# Editing a minibinder against a PepSY domain-containing protein

The target is a PepSY domain-containing protein from Acuticoccus.

Target sequence: MKKTLPAALVALAMTTPAALASETPSVAPDVADMPQVLRDIGLQVEGRRNDDDGIVEVWGTLPDGTRVEVHYSQRGVEDIEVRGRHATLPLEIIDNFVTEAAEIYPVLSHITRLTQIDQDDDGEVEMEGWTVDGRKVKAEFDRSGRLLDFERN

Starting binder sequence: MTIEQLKAALKLIGKIYDLIEFAKEKGKDEIVKRLEELANRAIRKVENGEIDDEVLEEIKEELVQLFLEVIQ

Predicted complex (target, then binder):
């Protein structure tokens, strides 16, 4: 008894190869659209990639040598995150994301390694990191630096 | 009380118990007592169906204040 396979499907869709971002720059990345806060913290851009929906990913190095990845859009900075297992964001960059940081610093004393800052459309800022005993901590602040919420996992 | 409000209340209760653990680690016995009272109030409001958005915000604000006191 013979089994007959169905006819092969014919795909007529034209596929355009995705352009790959260069990870080793031979030309300085085009960052003319980069938000001012990234210039203000001194980010030295080492590469750039377009993500979905108008989001741009850049990676590079802060003046203290910290390697970071940043996502931004026309709205501004979406997030900044350290690269590296033991890397920590320098705390002084926080002043670029809120109008007042004095109430933030006591909260951050519980985040041994600040690893990520996210910012939303309303200017609310989420800061993430890890405690020495390995718990994930997230703290959410308004634009004026007032604590709105926290999670300690 | 909606299902979404119930979920939010249960999440806040979980956060209260996590902060109780942290406050005990810090030796903040007075704050532990206040957190236990907050947890009991939140649980009673869930049991009685008394959760709305205003109650949720009041619980969250008190929880945030107590967290700030723990880290002092």
């Amino acid at each position: 008894m013979k089994k007959t396979l169905p006819a092969a499907l014919v795909a007529l869709a034209m596929t355009t190869p995705a352009a790959l971002a260069s990870e080793t720059p031979s030309v300085a990345p085009d960052v003319a659209d980069m938000p001012q806060v990234l210039r203000d913290i001194g980010l030295q851009v080492e590469g750039r990639r377009n993500d979905d929906d108008g989001i741009v990913e850049v990676w590079g190095t802060l003046p203290d040598g910290t390697r970071v990845e940043v996502h931004y859009s026309q709205r501004g900075v979406e997030d900044i995150e350290v690269r590296g297992r033991h890397a920590t964001l320098p705390l002084e960059i926080i002043d670029n994301f809120v109008t007042e940081a004095a109430e933030i610093y006591p909260v951050l004393s519980h985040i041994t390694r600040l690893t990520q800052i996210d910012q939303d459309d309303d200017g609310e800022v989420e800061m993430e990191g890890w405690t020495v005993d390995g718990r994930k901590v997230k703290a959410e602040f308004d634009r004026s630096g007032r604590l709105l919420d926290f999670e300690r996992n | 009380m909606t299902i979404e409000q119930l979920k939010a209340a249960l999440k806040l209760i979980g956060k209260i118990y996590d902060l109780i653990e942290f406050a005990k680690e810090k030796g903040k016995d007075e704050i532990v007592k206040r957190l236990e009272e907050l947890a009991n109030r939140a649980i009673r409001k869930v049991e009685n169906g008394e959760i709305d958005d205003e109650v949720l915000e009041e619980i969250k604000e008190e929880l945030v204040q107590l967290f700030l006191e723990v880290i002092q």

Every structure and binding outcome here comes from computational prediction, and none has been measured.

## 1. D18N and F67Y

Problem: Should the pair D18N and F67Y be avoided?

Solution: Yes, predicted binding drops. The edits remove a negative charge from the binder's first helix and add a hydroxyl to a ring on its third. Neither design has a reliable placement on the target, so contacts cannot explain the drop. The starting design remains the parent sequence, on which the next mutant is built.

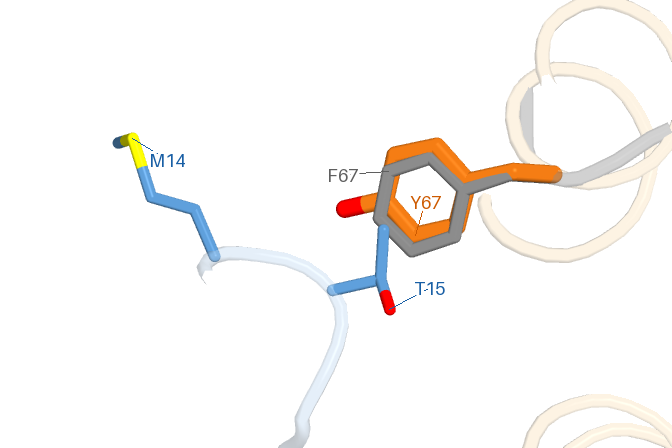
F67Y with the old binder laid onto the mutant's pose, showing the old side chain in gray, the new one in orange, and target Met14 and Thr15 in blue. Dashes in these pictures mark polar contacts in a single prediction; the description keeps to bonds found in a majority of the models.

## 2. K15E

Problem: What is the verdict on K15E: tighter, looser, or the same binding?

Solution: Looser, by prediction. The edit turns a positive charge on the binder's first helix negative. The binder's position is uncertain both before and after, so no particular contact can be blamed, and Lys15 stays.

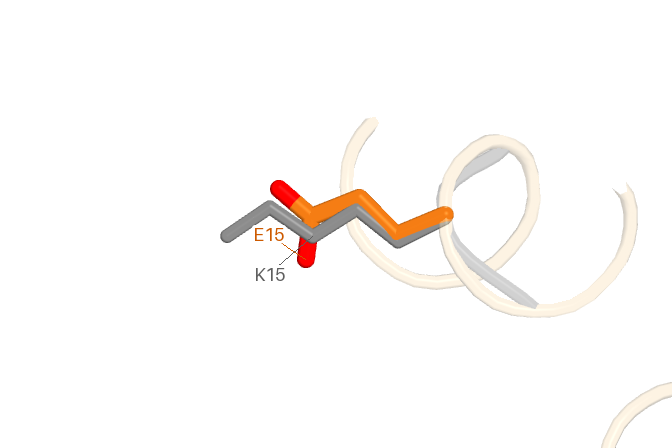
K15E with the old binder laid onto the mutant's pose and no target residue close enough to draw.

## 3. K15Y and F67I

Problem: Could K15Y with F67I cost the binder some of its grip?

Solution: Yes, the predicted grip loosens. The first helix trades a charge for an aromatic ring, while the third trades a ring for a branched aliphatic group. Again there is no trustworthy complex to interpret, and neither edit is kept.

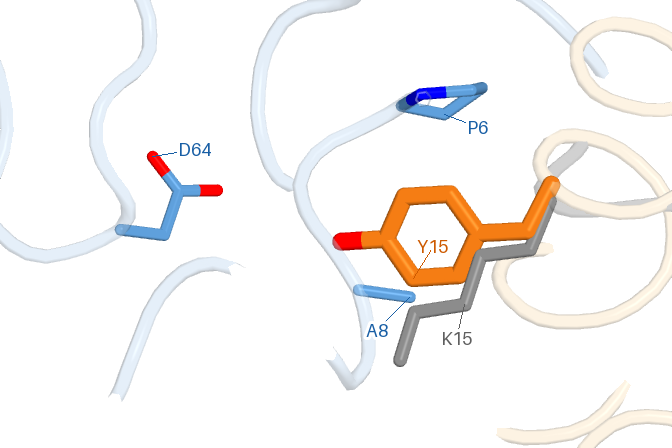
K15Y with the old binder laid onto the mutant's pose, near target Pro6, Ala8 and Asp64.

## 4. K11H and Y17M

Problem: Put plainly, does K11H with Y17M help or harm binding?

Solution: It helps predicted binding, and the binder now settles into a defined position. Both edits lie on its first helix, where His11 hydrogen-bonds to target Glu151 and Met17 makes no lasting contact with the target. Histidine can donate a hydrogen bond to a carboxylate, which may help locate the helix, but the two edits arrive together and neither can claim the gain alone. This mutant becomes the parent sequence.

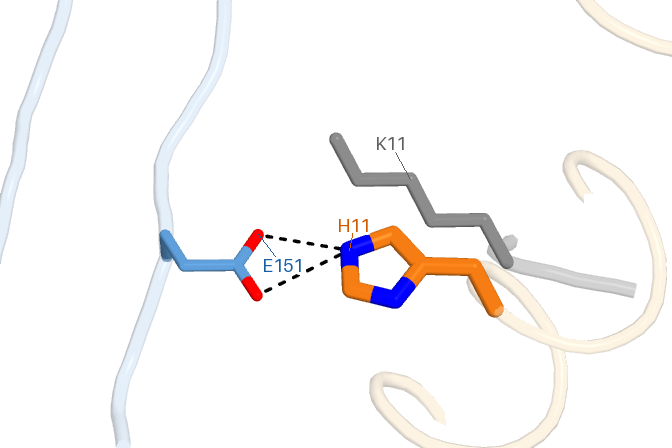
K11H beside target Glu151.

## 5. D18E

Problem: Is D18E likely to make the binder stickier toward the target?

Solution: No, it is predicted to be far less sticky. In the parent sequence, Asp18 on the first helix forms salt bridges with Arg135 and Arg152 on the target's strands. Glutamate keeps the charge, yet the mutant has no dependable placement. One extra methylene may put the carboxylate out of register with the two arginines. Asp18 stays.

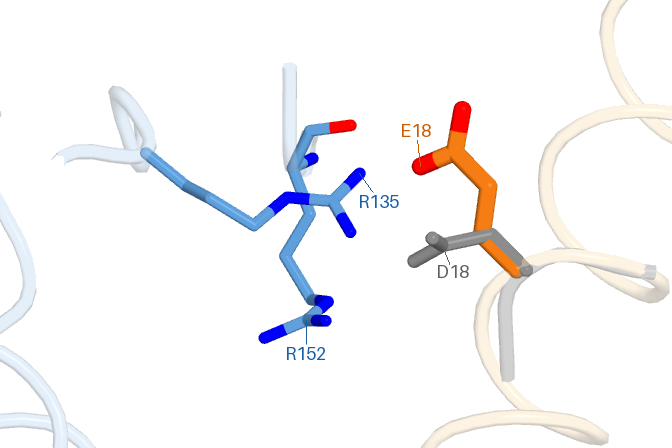
D18E laid onto the parent sequence's pose, with target Arg135 and Arg152.

## 6. E47R

Problem: Is binding gained or reduced with E47R?

Solution: Gained, and by a large predicted margin. Position 47 sits on the binder's second helix, and neither glutamate nor arginine there keeps in touch with the target, so contacts do not explain the result. The charge reversal might steady the binder's fold or improve long-range attraction to a target rich in acidic residues. Arg47 joins the parent sequence.

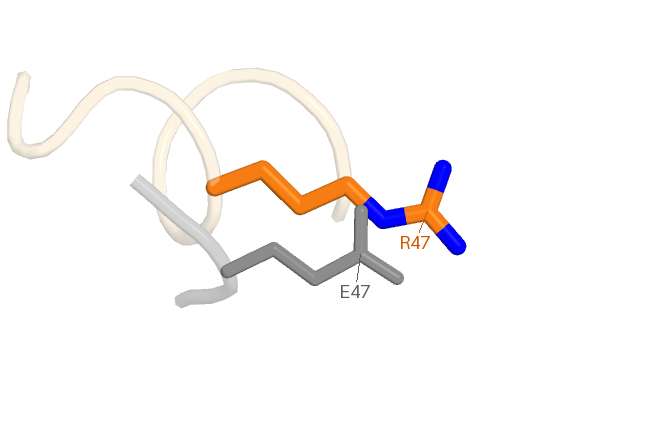
E47R, with no target residue near enough to show.

## 7. L63W and V64Y

Problem: Should the combination of L63W and V64Y be avoided?

Solution: Yes, predicted binding falls sharply. On the parent sequence's third helix, Leu63 rests against target Phe150 and Val64 against target Leu147. With two bulky aromatics in their place, the binder no longer docks convincingly. This hydrophobic patch may lack room for larger groups, although either edit could be responsible. Both are dropped.

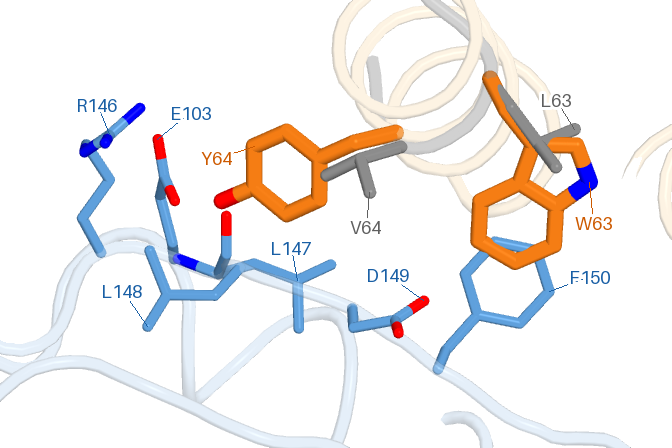
L63W and V64Y laid onto the parent sequence's pose, with target Glu103 and Arg146 through Phe150.

## 8. F22L and I71R

Problem: Give a verdict on F22L with I71R: tighter, looser, or the same?

Solution: Far looser, according to the prediction. In the parent sequence, Phe22 on the first helix lies against target His110 and Arg152, while Ile71 on the third nestles against Pro106, Val107 and His110 in a helical part of the target. The mutant loses its defined position. Removing the ring or pushing a charge into a largely nonpolar contact could each do that, and this mutant cannot separate them. The parent sequence stands.

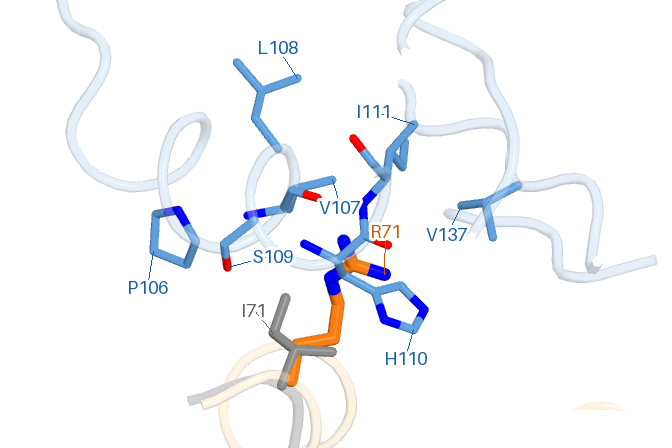
I71R laid onto the parent sequence's pose, among target residues including Pro106, Val107 and His110.

## 9. D18Y

Problem: Could D18Y cost the binder some of its hold on the target?

Solution: Yes, the modelled hold weakens greatly. Tyrosine cannot replace the salt bridges from binder Asp18 to target Arg135 and Arg152, and the binder's placement becomes uncertain. Taken with D18E, this suggests that the arginine pair calls for both a negative charge and a short side chain. Asp18 is retained.

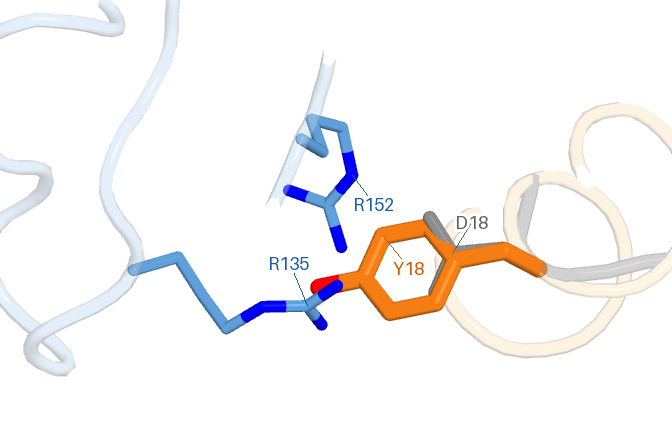
D18Y laid onto the parent sequence's pose, beside target Arg135 and Arg152.

## 10. F22L and I31V

Problem: In plain terms, does F22L with I31V help or harm binding?

Solution: The pair is predicted to help. Binder Leu22 keeps the contact with target His110 but gives up the one phenylalanine makes with target Arg152. Position 31, on the binder's second helix, has no persistent target contact before or after. These contacts do not account for the gain, and neither edit is tested alone. Still, leucine is acceptable at 22 here, which makes I71R the likelier cause of the loss in mutant 8. Both edits enter the parent sequence.

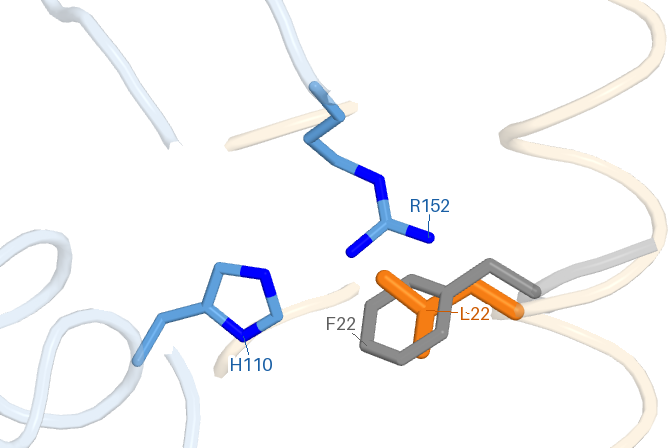
F22L with target His110 and Arg152.

## 11. N40D

Problem: Is N40D likely to make the binder stickier?

Solution: No, it is expected to be less sticky. Position 40 on the second helix holds no regular contact with the target in either form. Elsewhere, binder Lys15 stops packing against target Glu151, though that need not be the cause. An added negative charge may be unwelcome near an acidic target, a reading consistent with E47R. Asn40 stays.

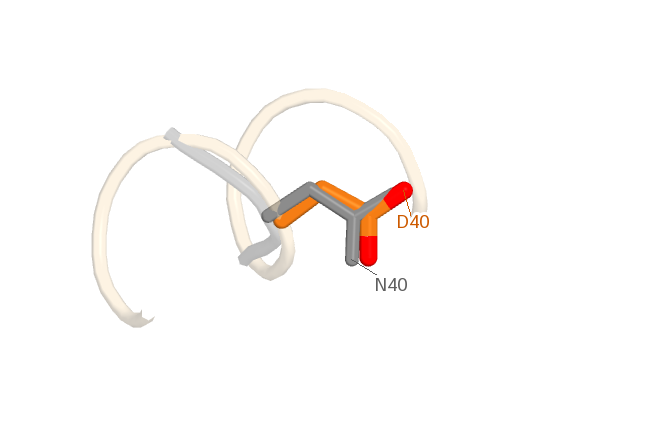
N40D, with no target residue within drawing range.

## 12. F67L

Problem: Does F67L bring a gain or a reduction in binding?

Solution: A large predicted reduction. Binder Phe67, on the third helix, touches target His110, Leu147 and Phe150, spanning the helical and strand sides of the site. With leucine there, no convincing complex emerges. Leucine is also hydrophobic, so the reach and flat face of the ring probably matter. The edit is discarded.

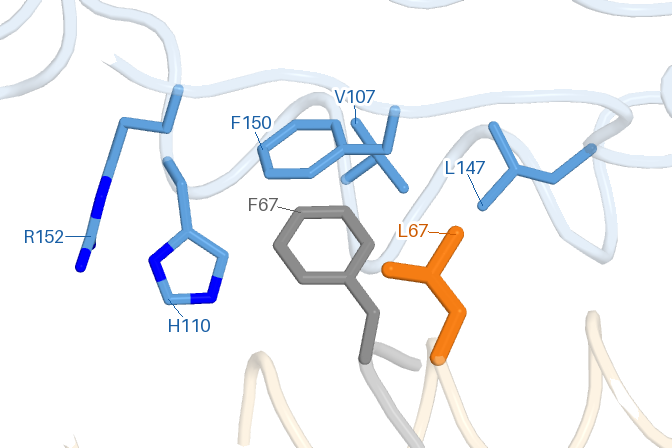
F67L among target Val107, His110, Leu147, Phe150 and Arg152.

## 13. Q65R

Problem: Should Q65R be avoided?

Solution: No, it boosts predicted binding. Gln65 on the binder's third helix only grazes target Glu103. Arginine forms a salt bridge with that residue and a hydrogen bond to the backbone of target Leu147, so its length and charge plausibly explain the gain. Meanwhile binder Val64 picks up a contact with target Phe150. Binder Lys15 loses its packing against target Glu151 here too, which makes that loss a poor explanation for N40D. Arg65 is carried forward.

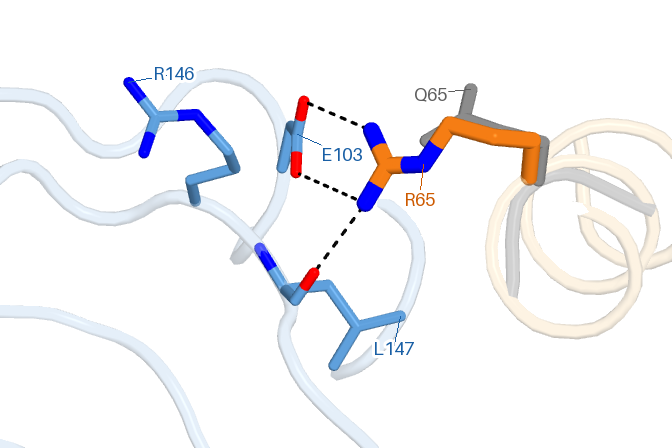
Q65R with target Glu103, Arg146 and Leu147.

## 14. L10G

Problem: Is binding tighter, looser, or the same with L10G?

Solution: Much looser, as computed. Neither residue at this first-helix position engages the target steadily, yet two third-helix contacts disappear: binder Val64 with target Phe150, and binder Phe67 with target His110. Glycine favors helices poorly and offers no side chain for packing, so the edit may undermine the fold that presents those residues. Leu10 stays.

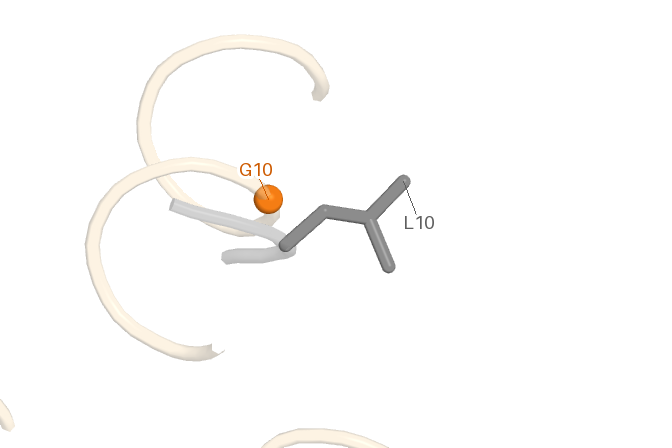
L10G, with no target residue close enough to appear.

## 15. D52T

Problem: Could D52T cost the binder some grip?

Solution: No, the predicted grip stays about as before. Position 52 lies in a binder loop, with no sustained target contact as either aspartate or threonine. Removing a negative charge is apparently not useful everywhere, so overall charge is at best a partial account of E47R and N40D. The parent sequence is unchanged.

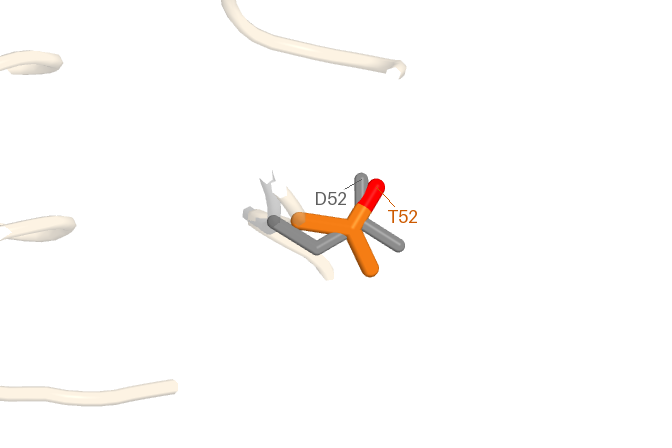
D52T, with no target residue near enough to draw.

## 16. F67Y

Problem: Tell me plainly, does F67Y alone help or harm binding?

Solution: It harms predicted binding severely. Binder Phe67 fits against target His110, Leu147 and Phe150, and adding a hydroxyl leaves the binder without a reliable placement. The hydroxyl may crowd the site or be buried without a hydrogen-bond partner. Alongside F67L, this points to a preference for an unsubstituted, nonpolar ring. Phe67 remains.

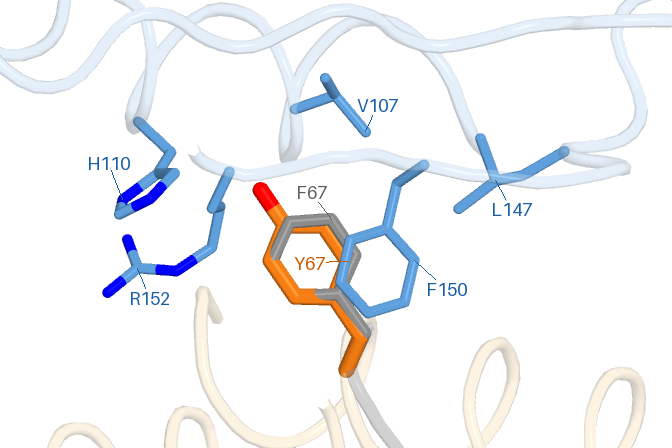
F67Y laid onto the parent sequence's pose, with target residues including His110, Leu147 and Phe150.

## 17. L12Q

Problem: Is the binder likely to be stickier with L12Q?

Solution: No, predicted binding is about unchanged. Position 12 on the first helix makes no stable target contact with either side chain. Binder Lys15 regains its packing against target Glu151 and binder Val64 reaches target Asp149, so extra contacts do not necessarily improve a design. The edit is not adopted.

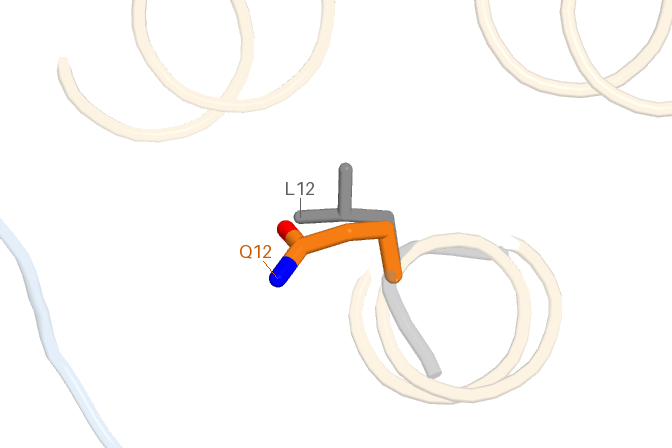
L12Q, with no target residue close enough to include.

## 18. H11R and K15D

Problem: Is binding gained or reduced with H11R and K15D together?

Solution: Greatly reduced, the prediction says. In the parent sequence, His11 hydrogen-bonds to target Glu151. One helical turn along, binder Lys15 forms salt bridges with target Asp149 and Glu151, and both lies against target Phe150 and hydrogen-bonds to its backbone. The mutant finds no settled position. Aspartate at 15 would probably repel the two target acids, but arginine at 11 may contribute as well. Neither edit is kept.

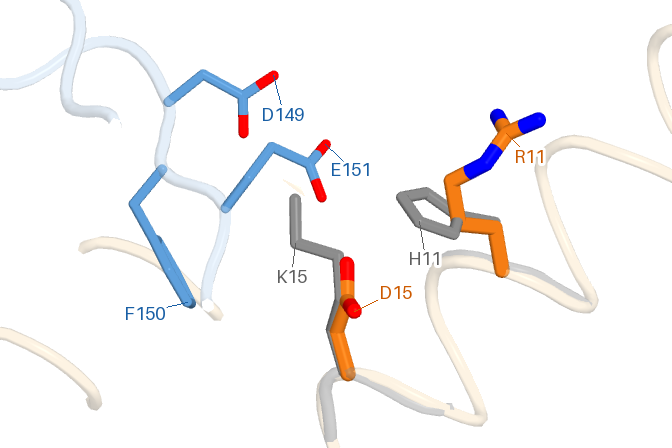
H11R and K15D laid onto the parent sequence's pose, with target Asp149, Phe150 and Glu151.

## 19. F67L

Problem: Should F67L be avoided now that the parent sequence carries Arg65?

Solution: Yes, predicted binding again drops steeply. Without the ring that meets target His110, Leu147 and Phe150, the binder's placement is once more uncertain. The polar contacts of binder Arg65 seem unable to make up for it, and the parent sequence stands.

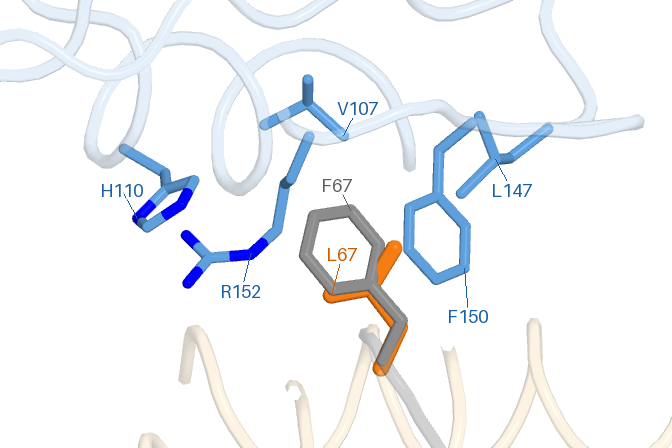
F67L laid onto the parent sequence's pose, among target Val107, His110, Leu147, Phe150 and Arg152.

## What this target wants from a binder

The best design is mutant 13, which carries K11H, Y17M, F22L, I31V, E47R and Q65R. It is predicted to bind far better than the starting design, with a confidently modelled interface.

Final binder sequence: MTIEQLKAALHLIGKIMDLIELAKEKGKDEVVKRLEELANRAIRKVRNGEIDDEVLEEIKEELVRLFLEVIQ

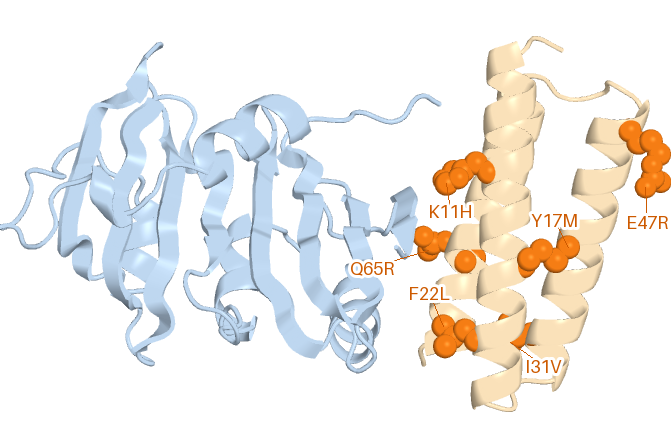
The whole final complex, with the target pale blue, the binder pale orange, and side chains that differ from the start as orange spheres.

On the binder's first helix, the predictions favor polar side chains matched to the target's strands. These are a short acid, Asp18, for target Arg135 and Arg152, a positive Lys15 for target Asp149 and Glu151, and a hydrogen-bonding His11 for target Glu151. Binder Leu22 adds packing against target His110. The support for His11 and Leu22 comes only from paired edits.

On the third helix, they favor closely fitted nonpolar side chains. Binder Phe67 spans target His110, Leu147 and Phe150, with the aliphatic Leu63, Val64 and Ile71 around it, and the long, positive Arg65 reaches target Glu103. Binder Lys60, Leu68 and the terminal Gln72 also touch the target, but their preferences are untested. Away from the interface, the predictions favor Arg47 and Leu10 in the binder.

The predictions argue against glutamate or tyrosine at binder position 18, leucine or tyrosine at 67, an acid at 15, aspartate at 40 and glycine at 10. On the less certain evidence of paired edits, they also disfavor bulky aromatics at 63 and 64 together, and arginine at 71.